User: The DUF2750 domain-containing protein from Bacteria offers a binder a phenylalanine on one of its helices, with methionine, cysteine and acidic residues close by. The binder is a 79-residue minibinder. These are the starting sequences.
Target: MKARHNLNALEDRVRPIADLCLQCFDEEMSTAAAQAERFFSEVIAHGSVWSIQDGEGFPTSTNLDGETAMPFWSLESRAQKVIDNVIAYNSFRTRRIELSEFLDRWLSGLKRDGLAVGINWSGKRAIGYDMTPENVRTRIEISR
Starting design: MSPYERFARRAARTITALAREDPEAAELLFRILLPQVSRRAGLETARRIMELTEEEHARRGVPMAGDYEEDFEELFASQ

Co-folded model of the target and the binder:
Amino acid sequence: MKARHNLNALEDRVRPIADLCLQCFDEEMSTAAAQAERFFSEVIAHGSVWSIQDGEGFPTSTNLDGETAMPFWSLESRAQKVIDNVIAYNSFRTRRIELSEFLDRWLSGLKRDGLAVGINWSGKRAIGYDMTPENVRTRIEISR
Amino acid sequence: MSPYERFARRAARTITALAREDPEAAELLFRILLPQVSRRAGLETARRIMELTEEEHARRGVPMAGDYEEDFEELFASQ
């Protein structure tokens, strides 16, 4: 029942929906890219990475694909904001990690444990870009 | 949740919502959208949209607009 004269009307109705979906995608990727750029520039400028911990250790979060990441922030204020605004993290405290220690010990440990690096997670759901430890190391080393 | 996964879920929900109104339109949306997603975010993200669309149709009780897996294979047979 797909006559030639019906194709234009259907496409005219569907094309705007597709365009809106793609526009939303482009905006979300631009935001994630901007957060990743801030992470690397600030970490290099300050020589430190921030984590959060409680008495039992450092938090991880597993996504729906089964990938587990440990979050890190480029500034204490970014990490503290997540502590303040995300109920699951309210009991944590910030912890500074010196950049050389992050590169030499933390990234290697995360790789060994099969964990990704959460990059400047933000918002009430603590969501953000995740990267492999190897990619994080490369990005820092290229930019130093 | 990665930005790719978040987008894929939104895309699947959008296709499913359209399918409730017009299954032919939903299949067309799928066929227009997935090649564009593959160019922007890679084939794995496009495949994820296909999988999530089928799951979302099932979850919401929406009849399948067509065979999305067959559509996917047709769109990407040369990759």
How does the binder meet that phenylalanine, and how far can the answer be trusted?

Expert: That residue is the target's F25, and the binder's Y4, F7, R40 and A41 all pack on it. Everything here, structures and effects on binding alike, comes from a model's predictions; nothing has been tested in the laboratory.

User: Take S2N first. Binder S2 sits in the loop before helix 1 and has no steady contact with the target. What does asparagine do?

Expert: Predicted binding is unchanged, so the starting sequence remains the working design. N2 only grazes the target's G128, probably too light a contact to matter.

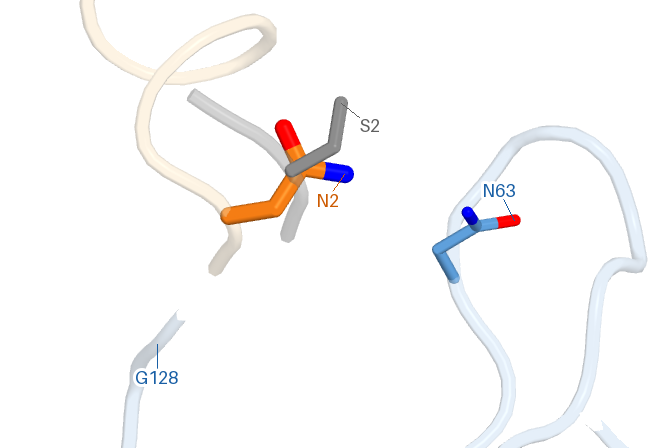
S2N, with the old side chain in gray, the new one in orange and target residues N63 and G128 in blue. The close-ups each come from a single predicted structure, whose polar contacts are dashed; the text follows the consensus of the predictions, so the two can differ.

User: Next to it is M1, which lightly touches the target's N63. What about M1F?

Expert: The model sees no real difference, and the working design stays. F1 packs on target E67, its backbone hydrogen-bonds with that of D130, and binder R6 gains a salt bridge with D130. A nonpolar ring gains little from an acidic neighbor like E67, which may be why the new contacts don't help.

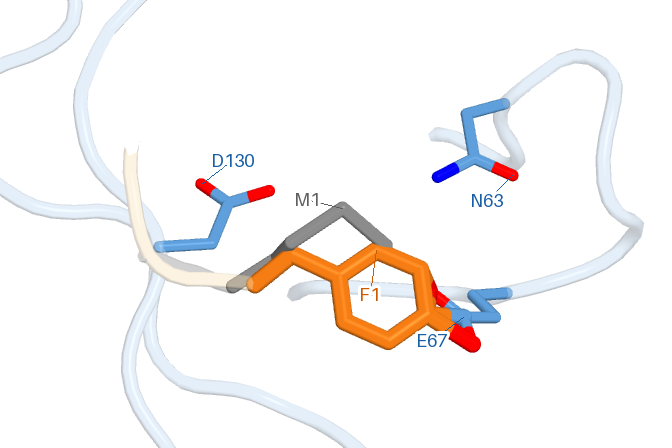
M1F, with the old binder laid onto the new pose and target residues N63, E67 and D130 shown.

User: Now three substitutions together: F7R/L33I/Q36R. F7, on helix 1, packs on target C21 and F25; L33, on helix 2, on C21 and L22; Q36, also on helix 2, on L22.

Expert: Predicted binding is reduced, and the design is dropped. The model finds no reliable pose, so there are no new contacts to read. Placing arginine's charge among nonpolar residues is a plausible cause, but the three effects can't be separated.

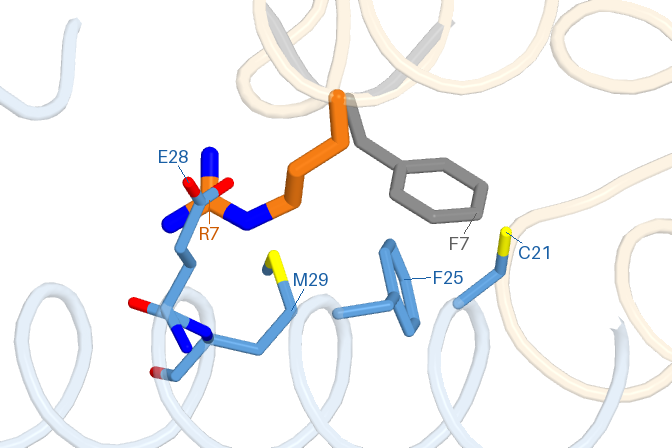
F7R, with the variant laid onto the earlier design's pose and target residues C21, F25, E28 and M29 shown.

User: At the start of helix 1, P3 packs on the target's M29 and Y129. How does P3R fare?

Expert: It leaves predicted binding unchanged and isn't carried forward. R3 makes only slight contact with Y129; perhaps its long, charged chain finds no acidic partner here.

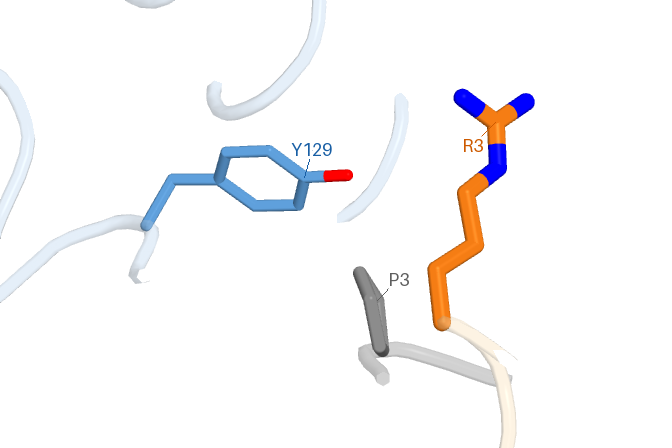
P3R, with the old binder laid onto the new pose and target residue Y129 shown.

User: R6, on helix 1, forms a salt bridge with the target's E28. What if it becomes tyrosine, R6Y?

Expert: Predicted binding is improved, and this becomes the working design. Y6 packs on target E28, R125 and I127, while P3 now also reaches G128 and Y4 reaches Y129. An aromatic ring probably suits nonpolar I127 better than a charged chain does, enough to outweigh the lost salt bridge.

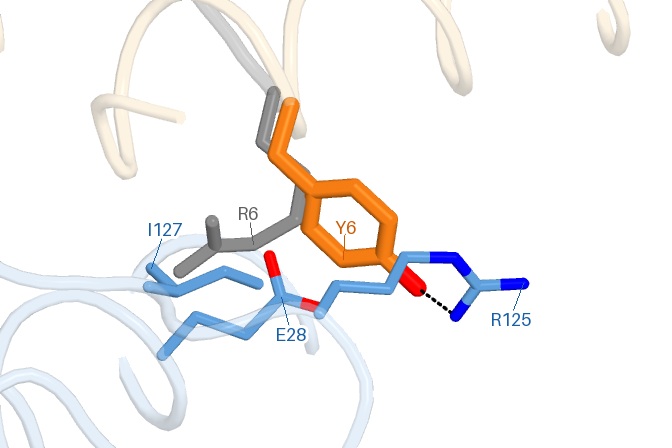
R6Y, with target residues E28, R125 and I127 shown.

User: On that design, consider F7P/L29A/I32T. F7 packs on target C21 and F25. On helix 2, L29 packs on V14, I17 and A18, and I32 on R15.

Expert: A large loss: predicted binding is greatly reduced, and the working design stands. Again no dependable pose emerges. Proline tends to disrupt helices, and that may contribute, but the trio doesn't show which substitution does the harm.

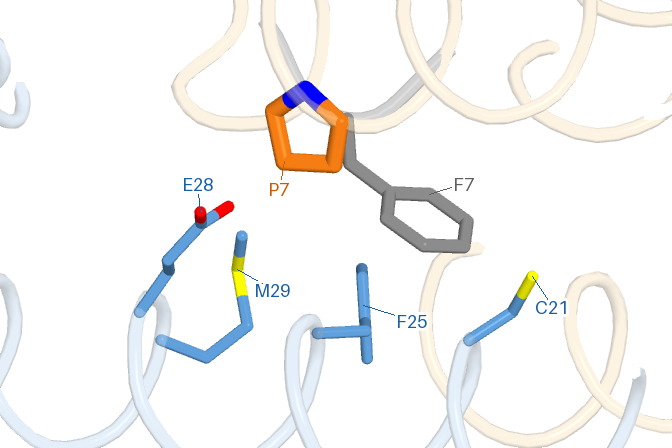
F7P, with the variant laid onto the earlier design's pose and target residues C21, F25, E28 and M29 shown.

User: Try P3Y/L28F/Q36L. P3 now packs on target M29, A32, I127, G128 and Y129; L28, on helix 2, on L10, E11 and V14; Q36 on L22.

Expert: Predicted binding is reduced, so the working design is kept. The Y3 side chain hydrogen-bonds to the backbone of target F25 and M29 and packs on F25, E28, M29 and I127. F28 and L36 keep their predecessors' contacts, M1's backbone bonds to S61, and I32 reaches V14. Y4, however, loses Y129. The contacts don't settle why the combination falls short.

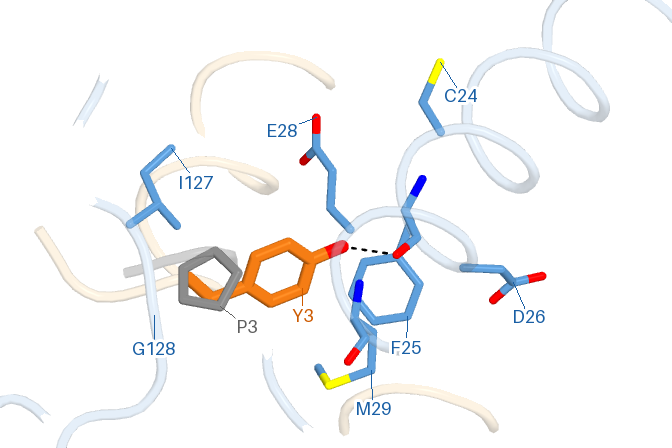
P3Y, with target residues C24, F25, D26, E28, M29, I127 and G128 shown.

User: Further along helix 1, L18 packs on the target's I17. Can it become lysine, L18K?

Expert: It can, with predicted binding unchanged, though the design isn't adopted. K18 only brushes I17, and binder R9 loses its packing on L64. The leucine's contact is probably a minor one.

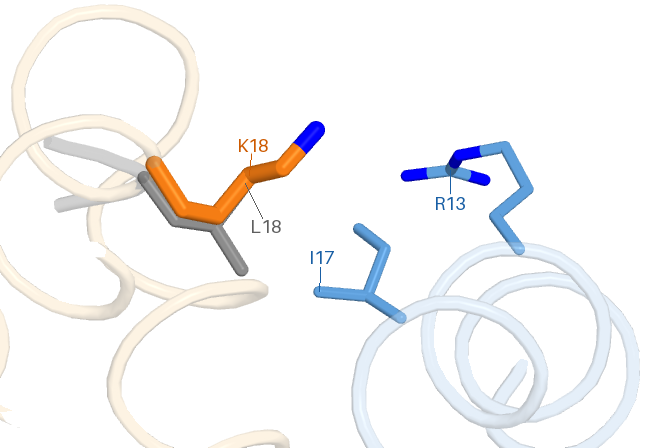
L18K, with target residues R13 and I17 shown.

User: Then Y6F/R9K/R48K. Y6 packs on target E28, R125 and I127; R9, on helix 1, packs on L64; R48, on helix 3, lightly touches L64.

Expert: Predicted binding is improved, and the triple becomes the working design. F6 and K9 keep the old contacts, and K48 gains a salt bridge with target D65, although binder R10 loses its own with E28. The opposite charges of K48 and D65 may help, but no single substitution can claim the gain.

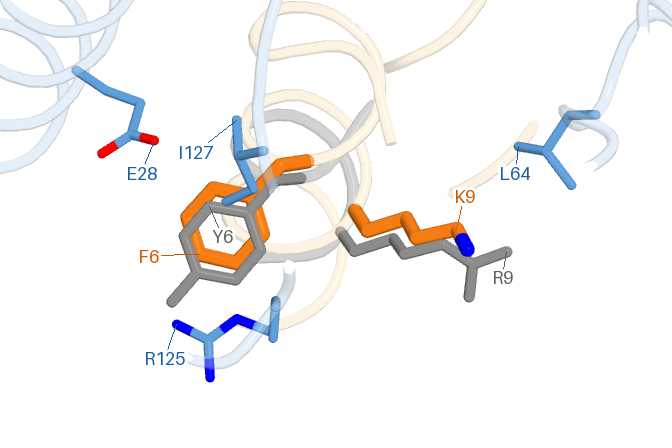
Y6F and R9K, with target residues E28, L64, R125 and I127 shown.

User: Back to P3, still against target M29, A32, I127, G128 and Y129. What does P3L do?

Expert: Predicted binding is improved again, and P3L is carried forward. L3 packs on target F25, E28, M29 and Y129, with a backbone-to-backbone hydrogen bond to G128. R10 regains its salt bridge with E28, while Y4 loses M29, F6 loses E28 and T14 loses C21. A flexible, nonpolar side chain likely suits F25 and M29.

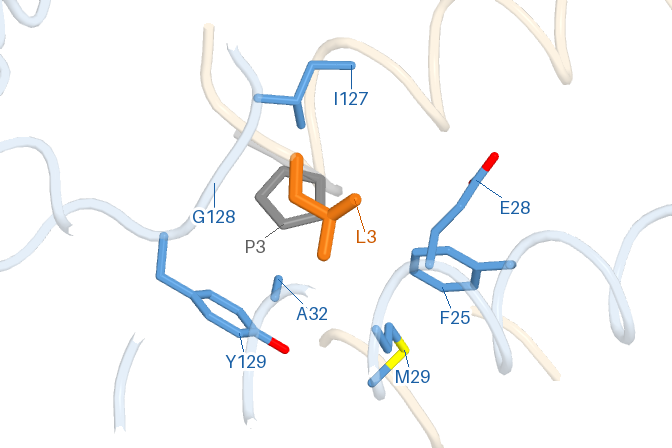
P3L, with target residues F25, E28, M29, A32, I127, G128 and Y129 shown.

User: E5, on helix 1, packs on target N63 and L64, and its side chain hydrogen-bonds to L64's backbone. What happens with E5L?

Expert: No change in predicted binding, and E5 stays. L5 keeps the packing but gives up the hydrogen bond, and F7 and L33 both lose C21. Leucine's nonpolar match to L64 may offset those losses.

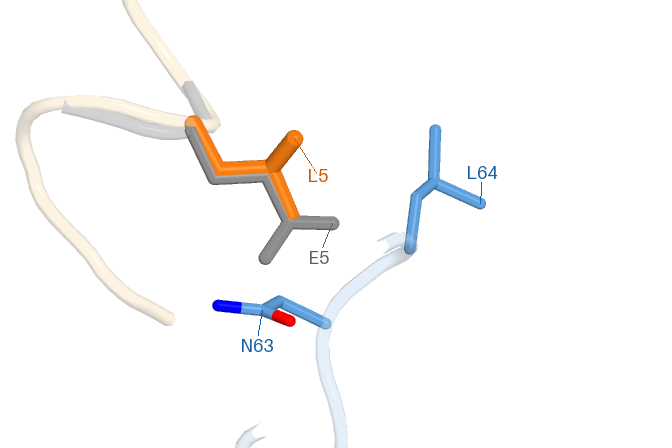
E5L, with target residues N63 and L64 shown.

User: Consider F6S/A25S/R40G. F6 packs on target R125 and I127. On helix 2, A25 lightly touches L10, R13 and V14, while R40 packs on L22, F25, D26 and M29 and forms a salt bridge with D26.

Expert: Predicted binding is greatly reduced, and the working design is retained. No trustworthy pose is left to inspect. The design gives up both an aromatic ring and a charged partner for D26, a likely but unseparated pair of losses.

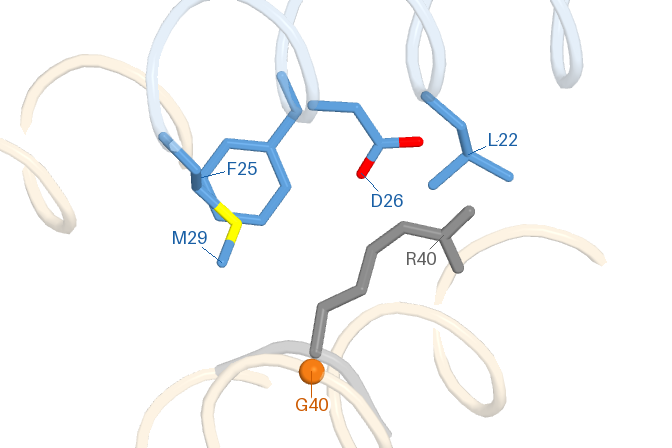
R40G, with the variant laid onto the earlier design's pose and target residues L22, F25, D26 and M29 shown.

User: S2N returns, now with K48R. S2 lightly touches target G128 and D130, and K48 has its salt bridge with D65.

Expert: Predicted binding is greatly improved, and the pair becomes the working design. N2 now hydrogen-bonds to target D130 and packs on it; R48 keeps the salt bridge and adds packing on L64. Asparagine's polar side chain suits D130, but S2N alone made no difference in the starting design, so the credit stays shared.

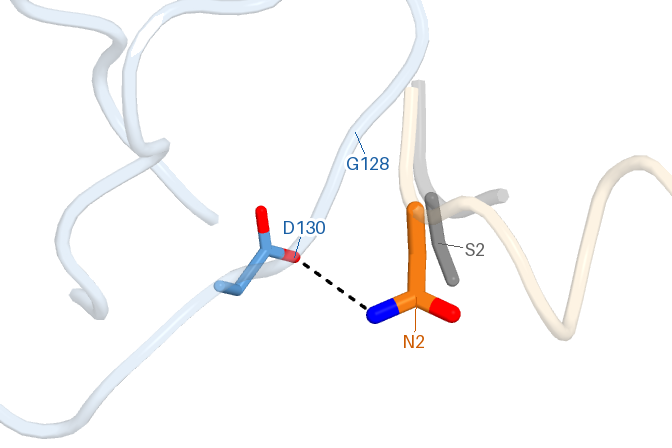
S2N, with target residues G128 and D130 shown.

User: What about L3Y/F7M? L3 packs on target E28, M29, G128 and Y129 and has its backbone bond to G128; F7 packs on F25.

Expert: Predicted binding is greatly reduced, so neither is kept. Y3 holds M29, Y129 and the backbone bond, and M7 packs on F25 and E28. But Y4 loses F25, R40 loses M29, and R10 comes close to R125. Those two positive charges should repel, though that may be only part of the cause.

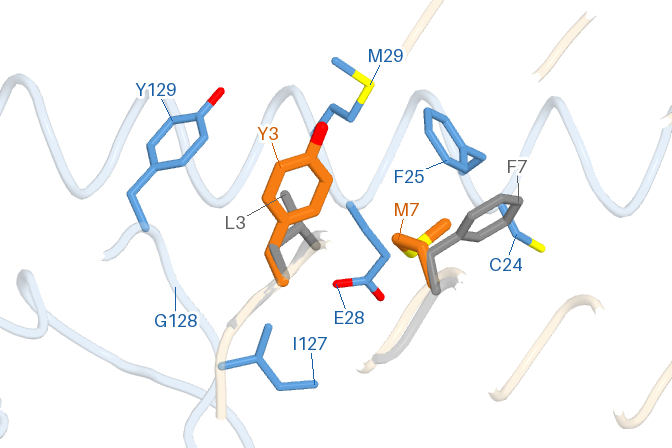
L3Y and F7M, with target residues C24, F25, E28, M29, I127, G128 and Y129 shown.

User: And F7 by itself, packed on the target's F25, changed to a larger ring: F7W?

Expert: Predicted binding is reduced, and F7 remains. W7 packs on F25 and M29 and hydrogen-bonds to E28, so the contacts alone look richer. Tryptophan's extra bulk may cost more than it brings.

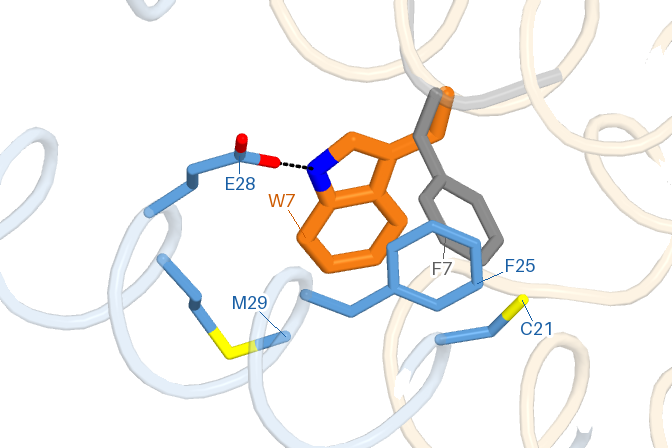
F7W, with target residues C21, F25, E28 and M29 shown.

User: Next, M1R/A25L/I32L. M1's backbone bonds with that of target A126 and G128; A25 lightly touches L10 and V14; I32 packs on R15.

Expert: Predicted binding is greatly reduced, and the working design holds. R1 packs on Y129 but loses both backbone bonds. N2 trades its bond with D130 for bonds to the backbone of A126 and G128 and packs on I127, while L3 loses G128. L25 packs on L10 and V14, and L32 on V14 and R15. The disturbed start of the chain is a likely factor, but the three substitutions remain entangled.

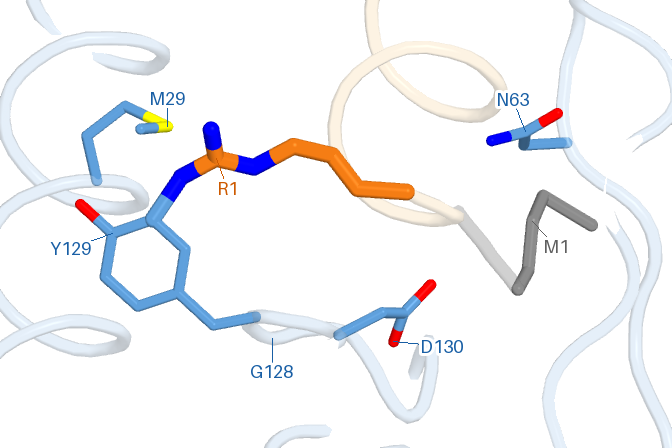
M1R, with the old binder laid onto the new pose and target residues M29, N63, G128, Y129 and D130 shown.

User: Y4, on helix 1, packs on target F25 and Y129. Would leucine serve, as Y4L?

Expert: Predicted binding is reduced, and Y4 stays. L4 still packs on F25 but loses Y129, and R40 loses M29. Leucine has no aromatic ring to set against Y129, which probably matters.

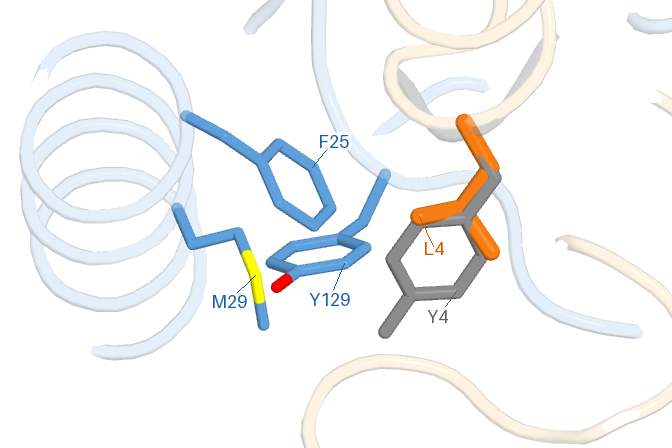
Y4L, with target residues F25, M29 and Y129 shown.

User: Which design is best overall, and how does it differ from the start?

Expert: The best is the S2N/K48R design. Relative to the start it carries S2N, P3L, R6F and R9K, with position 48 back to arginine, and its predicted binding is greatly improved.
Final design: MNLYEFFAKRAARTITALAREDPEAAELLFRILLPQVSRRAGLETARRIMELTEEEHARRGVPMAGDYEEDFEELFASQ

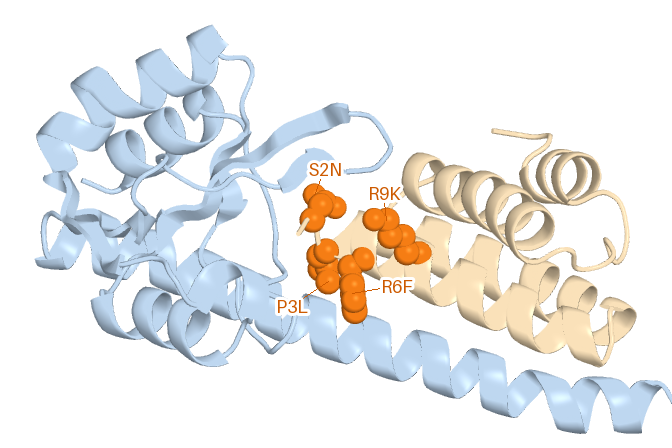
The whole final complex, with the target in pale blue, the binder in pale orange and the side chains that differ from the start as orange spheres.

User: So what does this target want from a binder?

Expert: The predictions favor a helix 1 that sets nonpolar and aromatic side chains against F25, M29, I127 and Y129. Leucine is the best choice seen at position 3; arginine there adds nothing, and tyrosine appears only in combinations that lose. Position 4 favors tyrosine over leucine. Position 6 favors an aromatic ring over arginine, with tyrosine and phenylalanine not separated. Position 7 favors phenylalanine: tryptophan alone is worse, and arginine, proline and methionine all occur in losing combinations.

Around this core, charge and polarity should match the target. R40 faces D26, R10 faces E28, and arginine or lysine at position 48 can pair with D65. N2 can bond with D130, though its benefit is seen only alongside K48R. On helix 2, L28, L29 and L33 supply nonpolar contacts worth keeping, though they were changed only in groups. Positions 5 and 18 tolerate the single changes tried.

What to avoid, as far as the predictions go, is charge, proline or extra bulk at position 7, and several changes at once to residues that already pack well.